User: The target is a DUF1659 domain-containing protein from Enterococcus.

Target sequence: MKTHSQTTLTVQFTKEGEDQAIKQHFANVVAEPTEAQILALGDVVASLAPETVTLDTVIETVAYEYNK

Starting nanobody, numbered sequentially: QVQLVESGGGLVQPGGSLRLSCAASGFTISNGFMSWVRQAPGEGFEWVSSIFDGGNTLDGDSAKGRFTTSRDDAKNTLYLQMSNLQPEDTGVYYCATVVLYDDGEPEESWGQGTQVTVSS

Predicted complex (target, then binder):
Amino acid sequence: MKTHSQTTLTVQFTKEGEDQAIKQHFANVVAEPTEAQILALGDVVASLAPETVTLDTVIETVAYEYNK
Amino acid sequence: QVQLVESGGGLVQPGGSLRLSCAASGFTISNGFMSWVRQAPGEGFEWVSSIFDGGNTLDGDSAKGRFTTSRDDAKNTLYLQMSNLQPEDTGVYYCATVVLYDDGEPEESWGQGTQVTVSS
């Protein structure tokens, strides 16, 4: 039996002049959030950050468990 | 319910220092995204700094070199250490975060603010 275990969203920003991304993890997300909800998270976080960073992407990581 | 309560504001002379606190409840700050935002009288909001996973901070232009953002996981409290304060730093200082609800919707959560006044 396949059951959802965990969804994590990682909001990733880039800063002008730097190669290394800045990341913020959000754990215990609802199973199967919509694309609109995922992008809204990125937008809300960006709205509370200084203008010198740019939202790059939001990464969805999903884990499932398989039990007999 | 997420709740944020700022404290530590007050009246100081130019060149003075203050440490602001933001006590959080209903939210564990240890790996959370949080920001300090300020509003001067008659003006819009200015983002002072943000803290991310692992304690990484990004400072706005006005904060660089003078303000330090940190958090104390044991007290579930965010701090803004301000030094060399000038009259231009006068305003209400807020802490804010993002809450991700059970339906998957993200929302901002703000504290009530604490007043900082820098005057001779």
């Amino acid at each position: 039996m396949k059951t959802h275990s965990q969804t994590t969203l990682t909001v990733q920003f880039t800063k002008e002049g730097e190669d290394q991304a800045i990341k913020q993890h959000f754990a215990n997300v609802v199973a199967e959030p919509t694309e609109a909800q995922i992008l809204a998270l990125g937008d809300v976080v960006a709205s509370l950050a200084p203008e010198t960073v740019t939202l790059d992407t939001v990464i969805e990581t999903v884990a499932y468990e398989y039990n007999k | 319910q997420v709740q944020l309560v700022e404290s530590g504001g007050g009246l100081v002379q130019p060149g003075g220092s203050l440490r602001l606190s933001c006590a959080a409840s209903g939210f564990t700050i240890s790996n959370g995204f949080m920001s300090w935002v300020r509003q001067a009288p008659g003006e819009g909001f200015e983002w002072v700094s943000s803290i991310f996973d692992g304690g990484n901070t990004l400072d706005g232009d006005s904060a660089k070199g003078r303000f330090t953002t940190s958090r104390d996981d044991a007290k579930n409290t965010l701090y803004l250490q301000m030094s060399n304060l000038q009259p231009e730093d006068t305003g209400v200082y807020y802490c804010a975060t993002v809450v991700l609800y059970d339906d998957g919707e993200p929302e901002e959560s703000w504290g009530q603010g604490t007043q900082v006044t820098v005057s001779s």

Expert: Every structure and effect described here comes from computer prediction, not measurement.

User: What does L100Y/P106I/E108K do to the nanobody?

Expert: The modelled interaction gets much weaker, so the starting design remains the template. These CDR3 swaps keep their old contacts and add target L9 and V44, but binder D103 and E105 lose their hydrogen bonds to target Q37. The bulkier side chains may displace the loop.

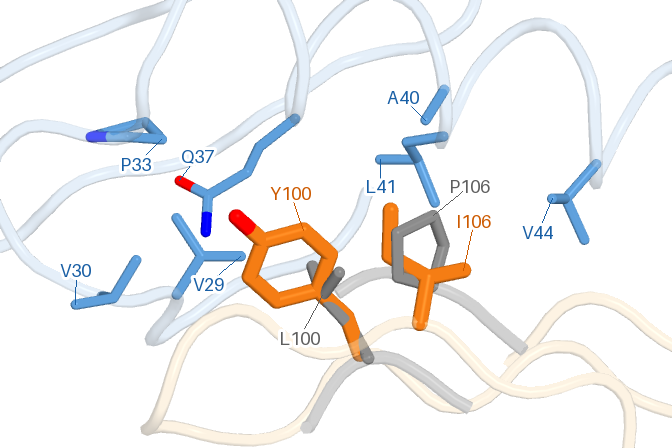
L100Y/P106I near target V29, Q37 and V44, with old side chains gray, new ones orange and target residues blue. The close-ups each come from a single predicted structure, whose polar contacts are dashed; the description keeps to bonds found in a majority of the models.

User: And F52L in CDR2?

Expert: It is a better predicted binder and becomes the template. Phenylalanine lay against target F13 and I22, whereas leucine keeps only I22. Binder V98 gains target F26 while other contacts disappear, so the contacts do not clearly explain the improvement.

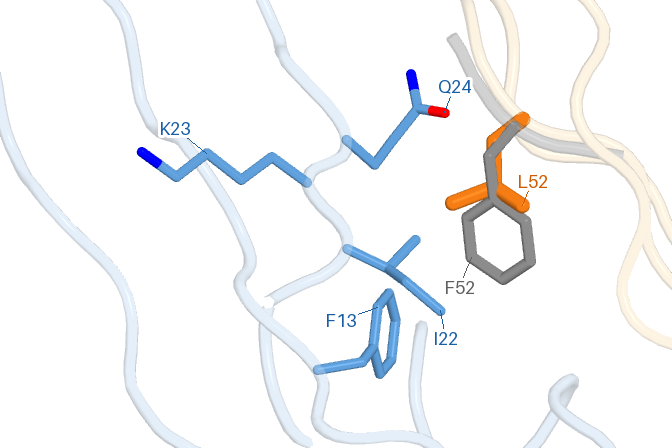
F52L beside target F13 and I22.

User: What about D102R?

Expert: This swap is predicted to be tolerated, with no real gain, and is not kept. Both side chains only graze target V30, which may be why reversing the charge matters so little.

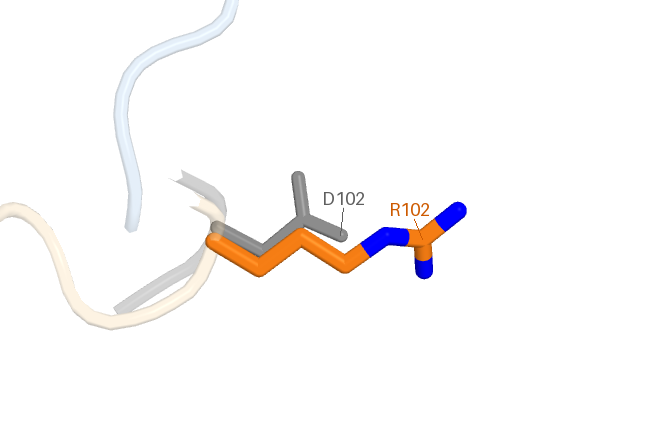
D102R, with no target residue close enough to be drawn.

User: How does G32L/L52W/D103Y fare?

Expert: It is expected to reduce affinity. Tryptophan extends from target I22 to F13, Q24, V45 and A49, while the other two swaps leave their contacts unchanged. However, binder S50 loses its hydrogen bond to target L48, and CDR3 loses contacts with target F26 and V29. Bulk in one place may loosen the fit elsewhere.

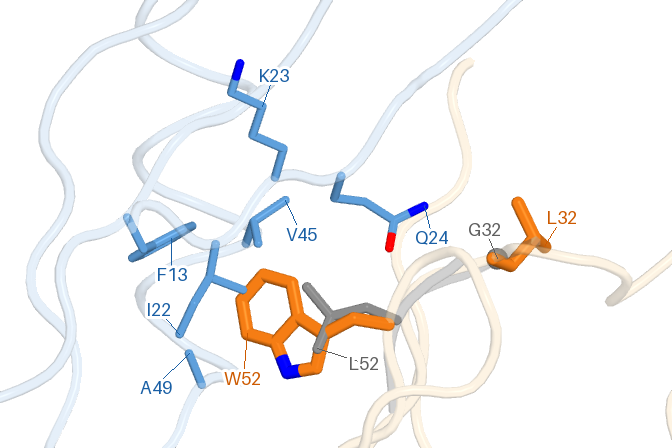
L52W and G32L near target F13, I22 and Q24.

User: What happens with G104Y?

Expert: The modelled interaction gets weaker. Glycine hardly met the target, while tyrosine reaches its L9, V29, P33 and Q37 and hydrogen-bonds to the Q37 backbone. But binder L100 loses target V29, and binder E105 its bond to Q37, suggesting that the ring crowds its neighbors.

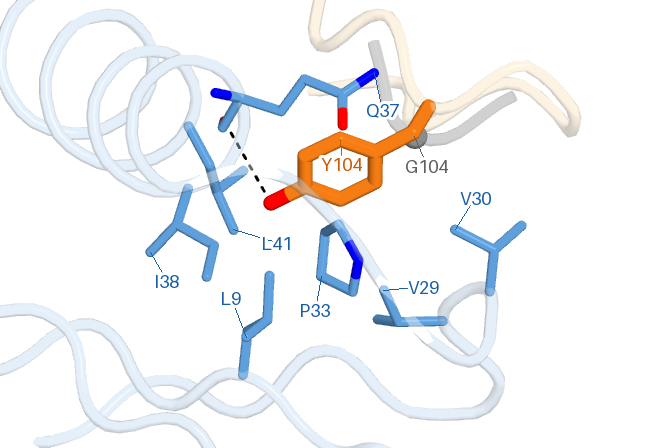
G104Y among target L9, V29, P33 and Q37.

User: And L58T/L100I/G104R/E105D?

Expert: The result is a poorer predicted binder. T58 trades target P50 for V53, I100 adds target L41, and R104 makes little contact. The shorter D105 rests against target A40 instead of bonding to Q37, and binder D103 also lets go of Q37. Those lost bonds may matter, though no swap can be singled out.

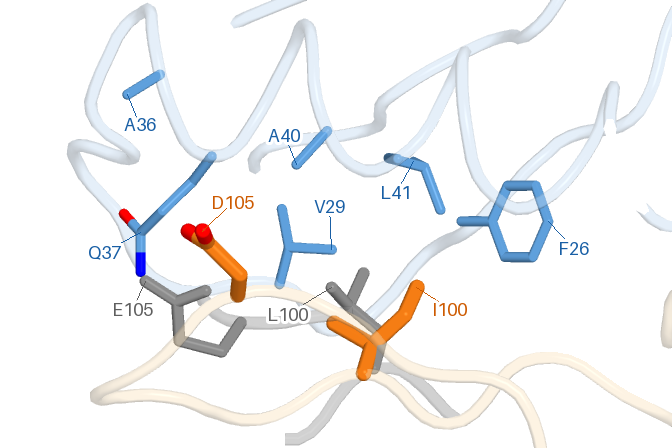
L100I and E105D near target F26, Q37, A40 and L41.

User: What comes of S35E/L52I/L100T/G104D?

Expert: This set is predicted to be severely damaging, and the nanobody has no reliable placement. In the template, binder S35 hydrogen-bonds to the backbone of target L48, and binder L100 contacts target F26 and V29. A long, charged glutamate and a small, polar threonine plausibly suit those hydrophobic surroundings badly.

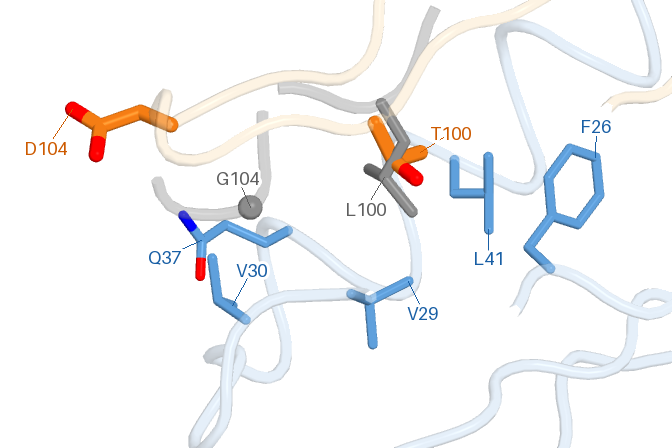
L100T and G104D with target F26, V29 and Q37.

User: What does D53L do by itself?

Expert: Expected affinity falls. The CDR2 aspartate hydrogen-bonded to both the side chain and backbone of target H25, which leucine can only lean against. Its backbone bond to target Q24 survives, but the one from binder N31 goes. This spot appears to prefer a polar partner.

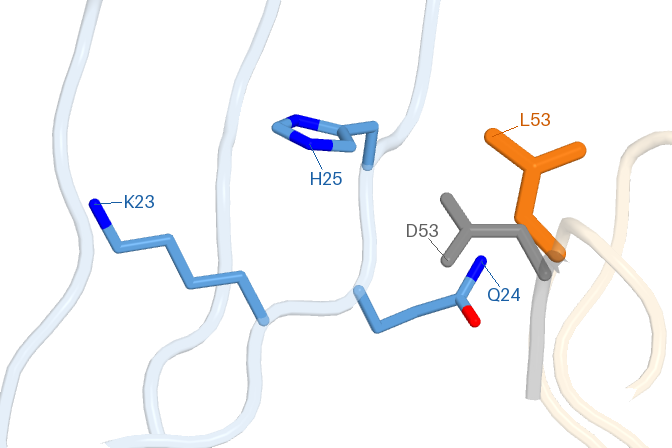
D53L beside target Q24 and H25.

User: How about T97L/G104L/E108D?

Expert: It is a far poorer predicted binder, with no trustworthy pose. Binder T97 and G104 had only marginal contacts, but E108 hydrogen-bonded to target S47 and lay against L48. Aspartate may be too short for that, although either new leucine could also distort CDR3.

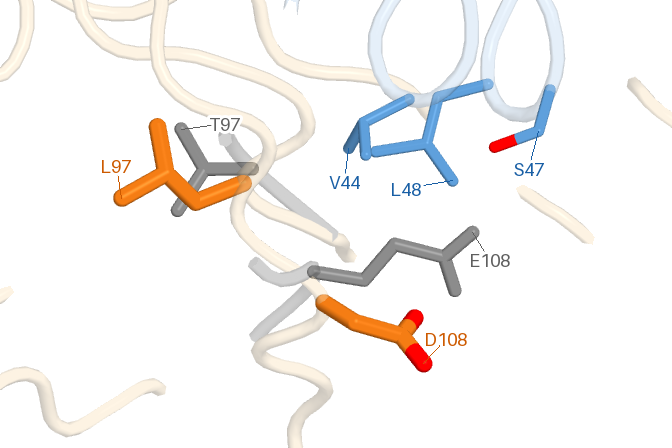
E108D and T97L, laid onto the template's pose, near target V44, S47 and L48.

User: And G104V?

Expert: The modelled interaction is essentially unchanged, so the template stays. Valine fills space beside target V30, P33 and Q37. Meanwhile binder L100 loses target V29, and binder D103 shifts its backbone bond from target Q37 to V30. Gains and losses seem to cancel.

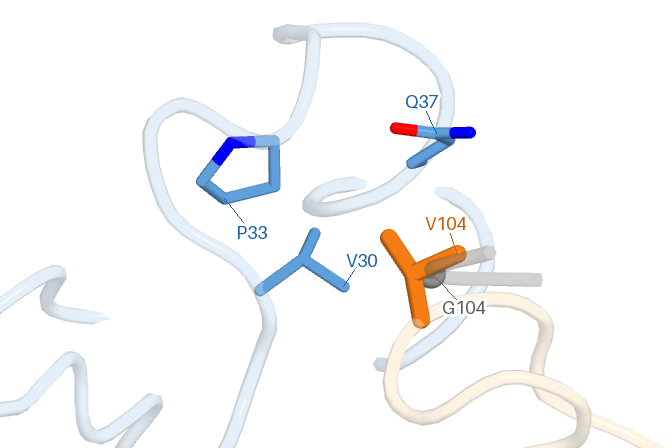
G104V beside target V30, P33 and Q37.

User: What is the effect of N31G/L52F/D59E?

Expert: The combination is predicted to be tolerated but no better, and is not kept. G31 retains the hydrogen bond to target Q24, which uses the binder's backbone and needs no side chain. F52 regains target F13, and position 59 has no lasting contact either way.

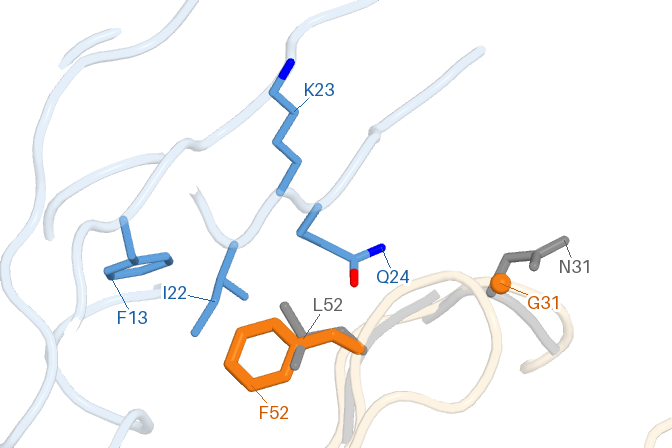
L52F and N31G near target F13, I22 and Q24.

User: What about L100E?

Expert: It is expected to reduce affinity sharply. Leucine sat against target F26 and V29, and glutamate keeps only F26. The likely cost is placing a charge, which prefers water, against a hydrophobic patch.

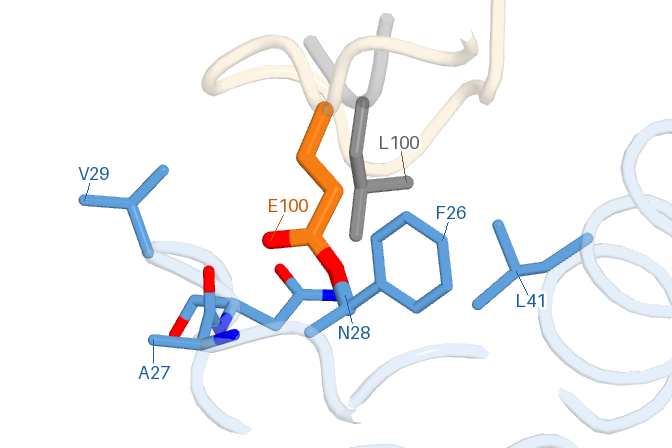
L100E near target F26, V29 and L41.

User: How does G32A/L52F/E105S compare?

Expert: Predicted binding holds level, and the template is unchanged. A32 only brushes target Q24, as glycine did, and F52 again reaches target F13. Serine gives up the hydrogen bond to target Q37, so that bond seems dispensable or is offset by gains around CDR2.

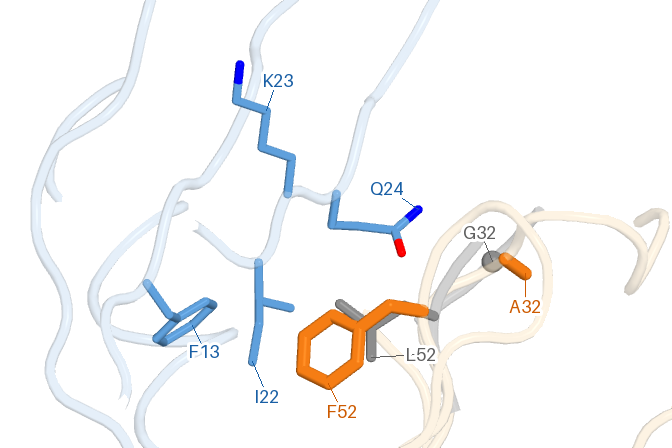
L52F and G32A near target F13, I22 and Q24.

User: And F33S/D53T/E108I?

Expert: The modelled interaction gets far weaker, and no dependable complex emerges. Binder F33 in CDR1 covered target Q24, V45, L48 and A49, a surface too broad for serine. The side chains that bonded to target H25 and S47 are replaced too, so the blame cannot be divided.

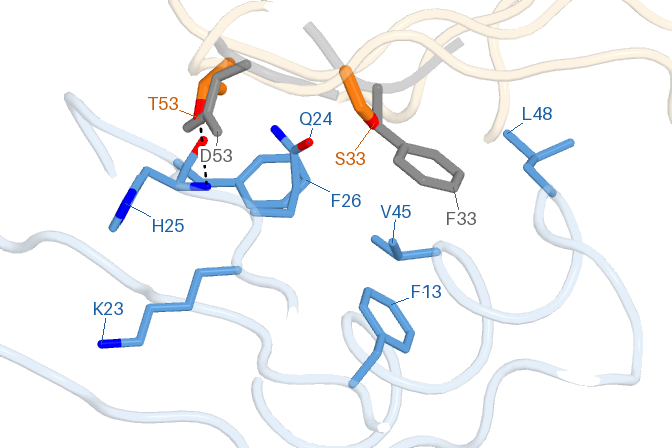
F33S and D53T with target Q24, H25, V45 and L48.

User: What happens with D102R/G104Y/P106A?

Expert: Together they are predicted to be advantageous and form the new template. R102 gains a backbone hydrogen bond to target N28 and contact with V30. Y104, replacing a nearly idle glycine, lies against target L9, N28, V30, P33 and Q37 and bonds to the V30 backbone. A106 keeps target L41 and V44 but releases A40.

Alone, D102R was neutral and G104Y damaging in the predictions. Removing the rigid proline may let the loop seat the tyrosine, but P106A is never tested separately.

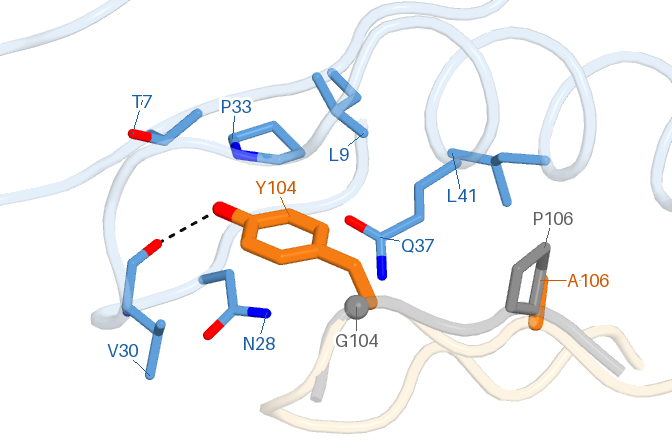
G104Y and P106A among target L9, N28, V30, P33, Q37 and L41.

User: What about G32A/L52A/L58Q/D103N on that template?

Expert: This is expected to enhance affinity, and all four swaps carry forward. A52 largely withdraws from target I22 and Q24, while Q58 trades target I22 and P50 for F13 and K15, keeping V53. A32 and N103 behave like their predecessors. Binder F33 now reaches target F13, binder N56 meets target I22, and the binder T57 backbone bonds to target K15. A smaller residue at 52 may let these neighbors settle closer, though the credit belongs to the set.

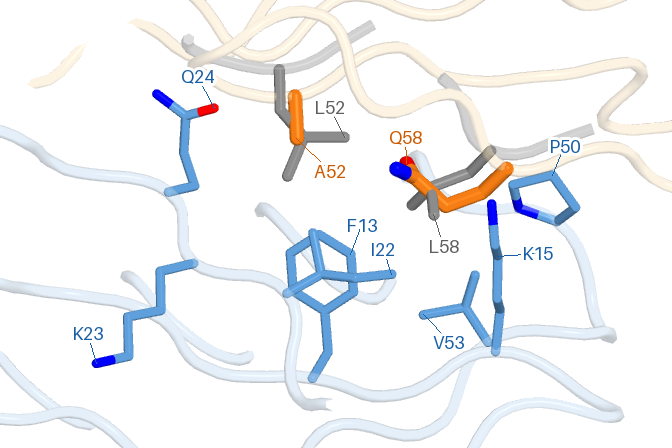
L58Q and L52A near target F13, K15, I22 and V53.

User: And F33A/D53F/T97P/N103D?

Expert: The variant is a much poorer predicted binder, and its position on the target is uncertain. Alanine removes the ring that spanned target F13, V45 and L48, and phenylalanine cannot replace the aspartate's hydrogen bond to target H25. Proline may also disturb the base of CDR3, while N103D merely restores an earlier residue.

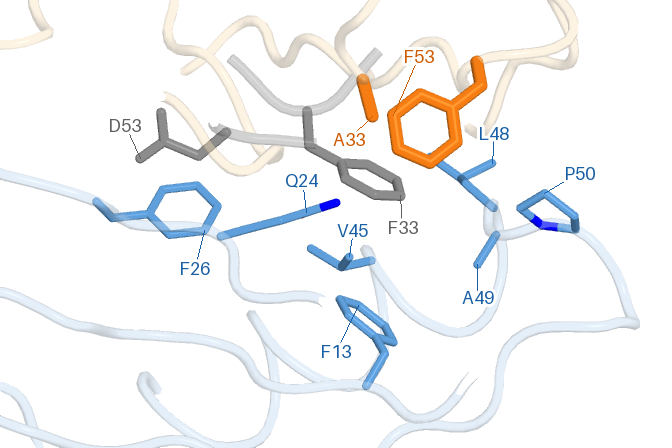
F33A and D53F with target F13, Q24, V45 and L48.

User: Which design comes out best, and what does this target want?

Expert: The best carries G32A/L52A/L58Q/D102R/D103N/G104Y/P106A. It is a far better predicted binder than the start, with a confidently modelled interface.

Its sequence: QVQLVESGGGLVQPGGSLRLSCAASGFTISNAFMSWVRQAPGEGFEWVSSIADGGNTQDGDSAKGRFTTSRDDAKNTLYLQMSNLQPEDTGVYYCATVVLYRNYEAEESWGQGTQVTVSS

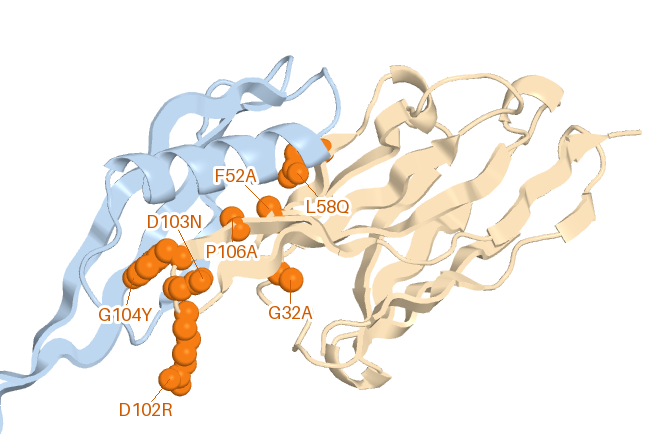
The whole final complex, with the target pale blue, the binder pale orange and side chains that differ from the start as orange spheres.

The predictions favor hydrophobic cover for the target's L41, V44, V45 and L48 and nearby F13 and F26, supplied by binder F33, V98 and L100, with framework W47 and W110 against L48. Around this, they favor polar partners: binder D53 for target H25, a small S35 for the target L48 backbone, and E108 for target S47. Binder backbone bonds to target K15, Q24, N28 and Q37 complete the interface.

They also favor a small residue at binder position 52 alongside Q58, and tyrosine at 104 when accompanied by R102 and A106. The clearest things to avoid are a negative charge at 100 and a hydrophobic replacement for D53. Shrinking F33 or changing S35 or E108 also looks risky, though those swaps appear only in combinations. Added bulk that wins contacts while displacing its neighbors tends not to improve predicted binding.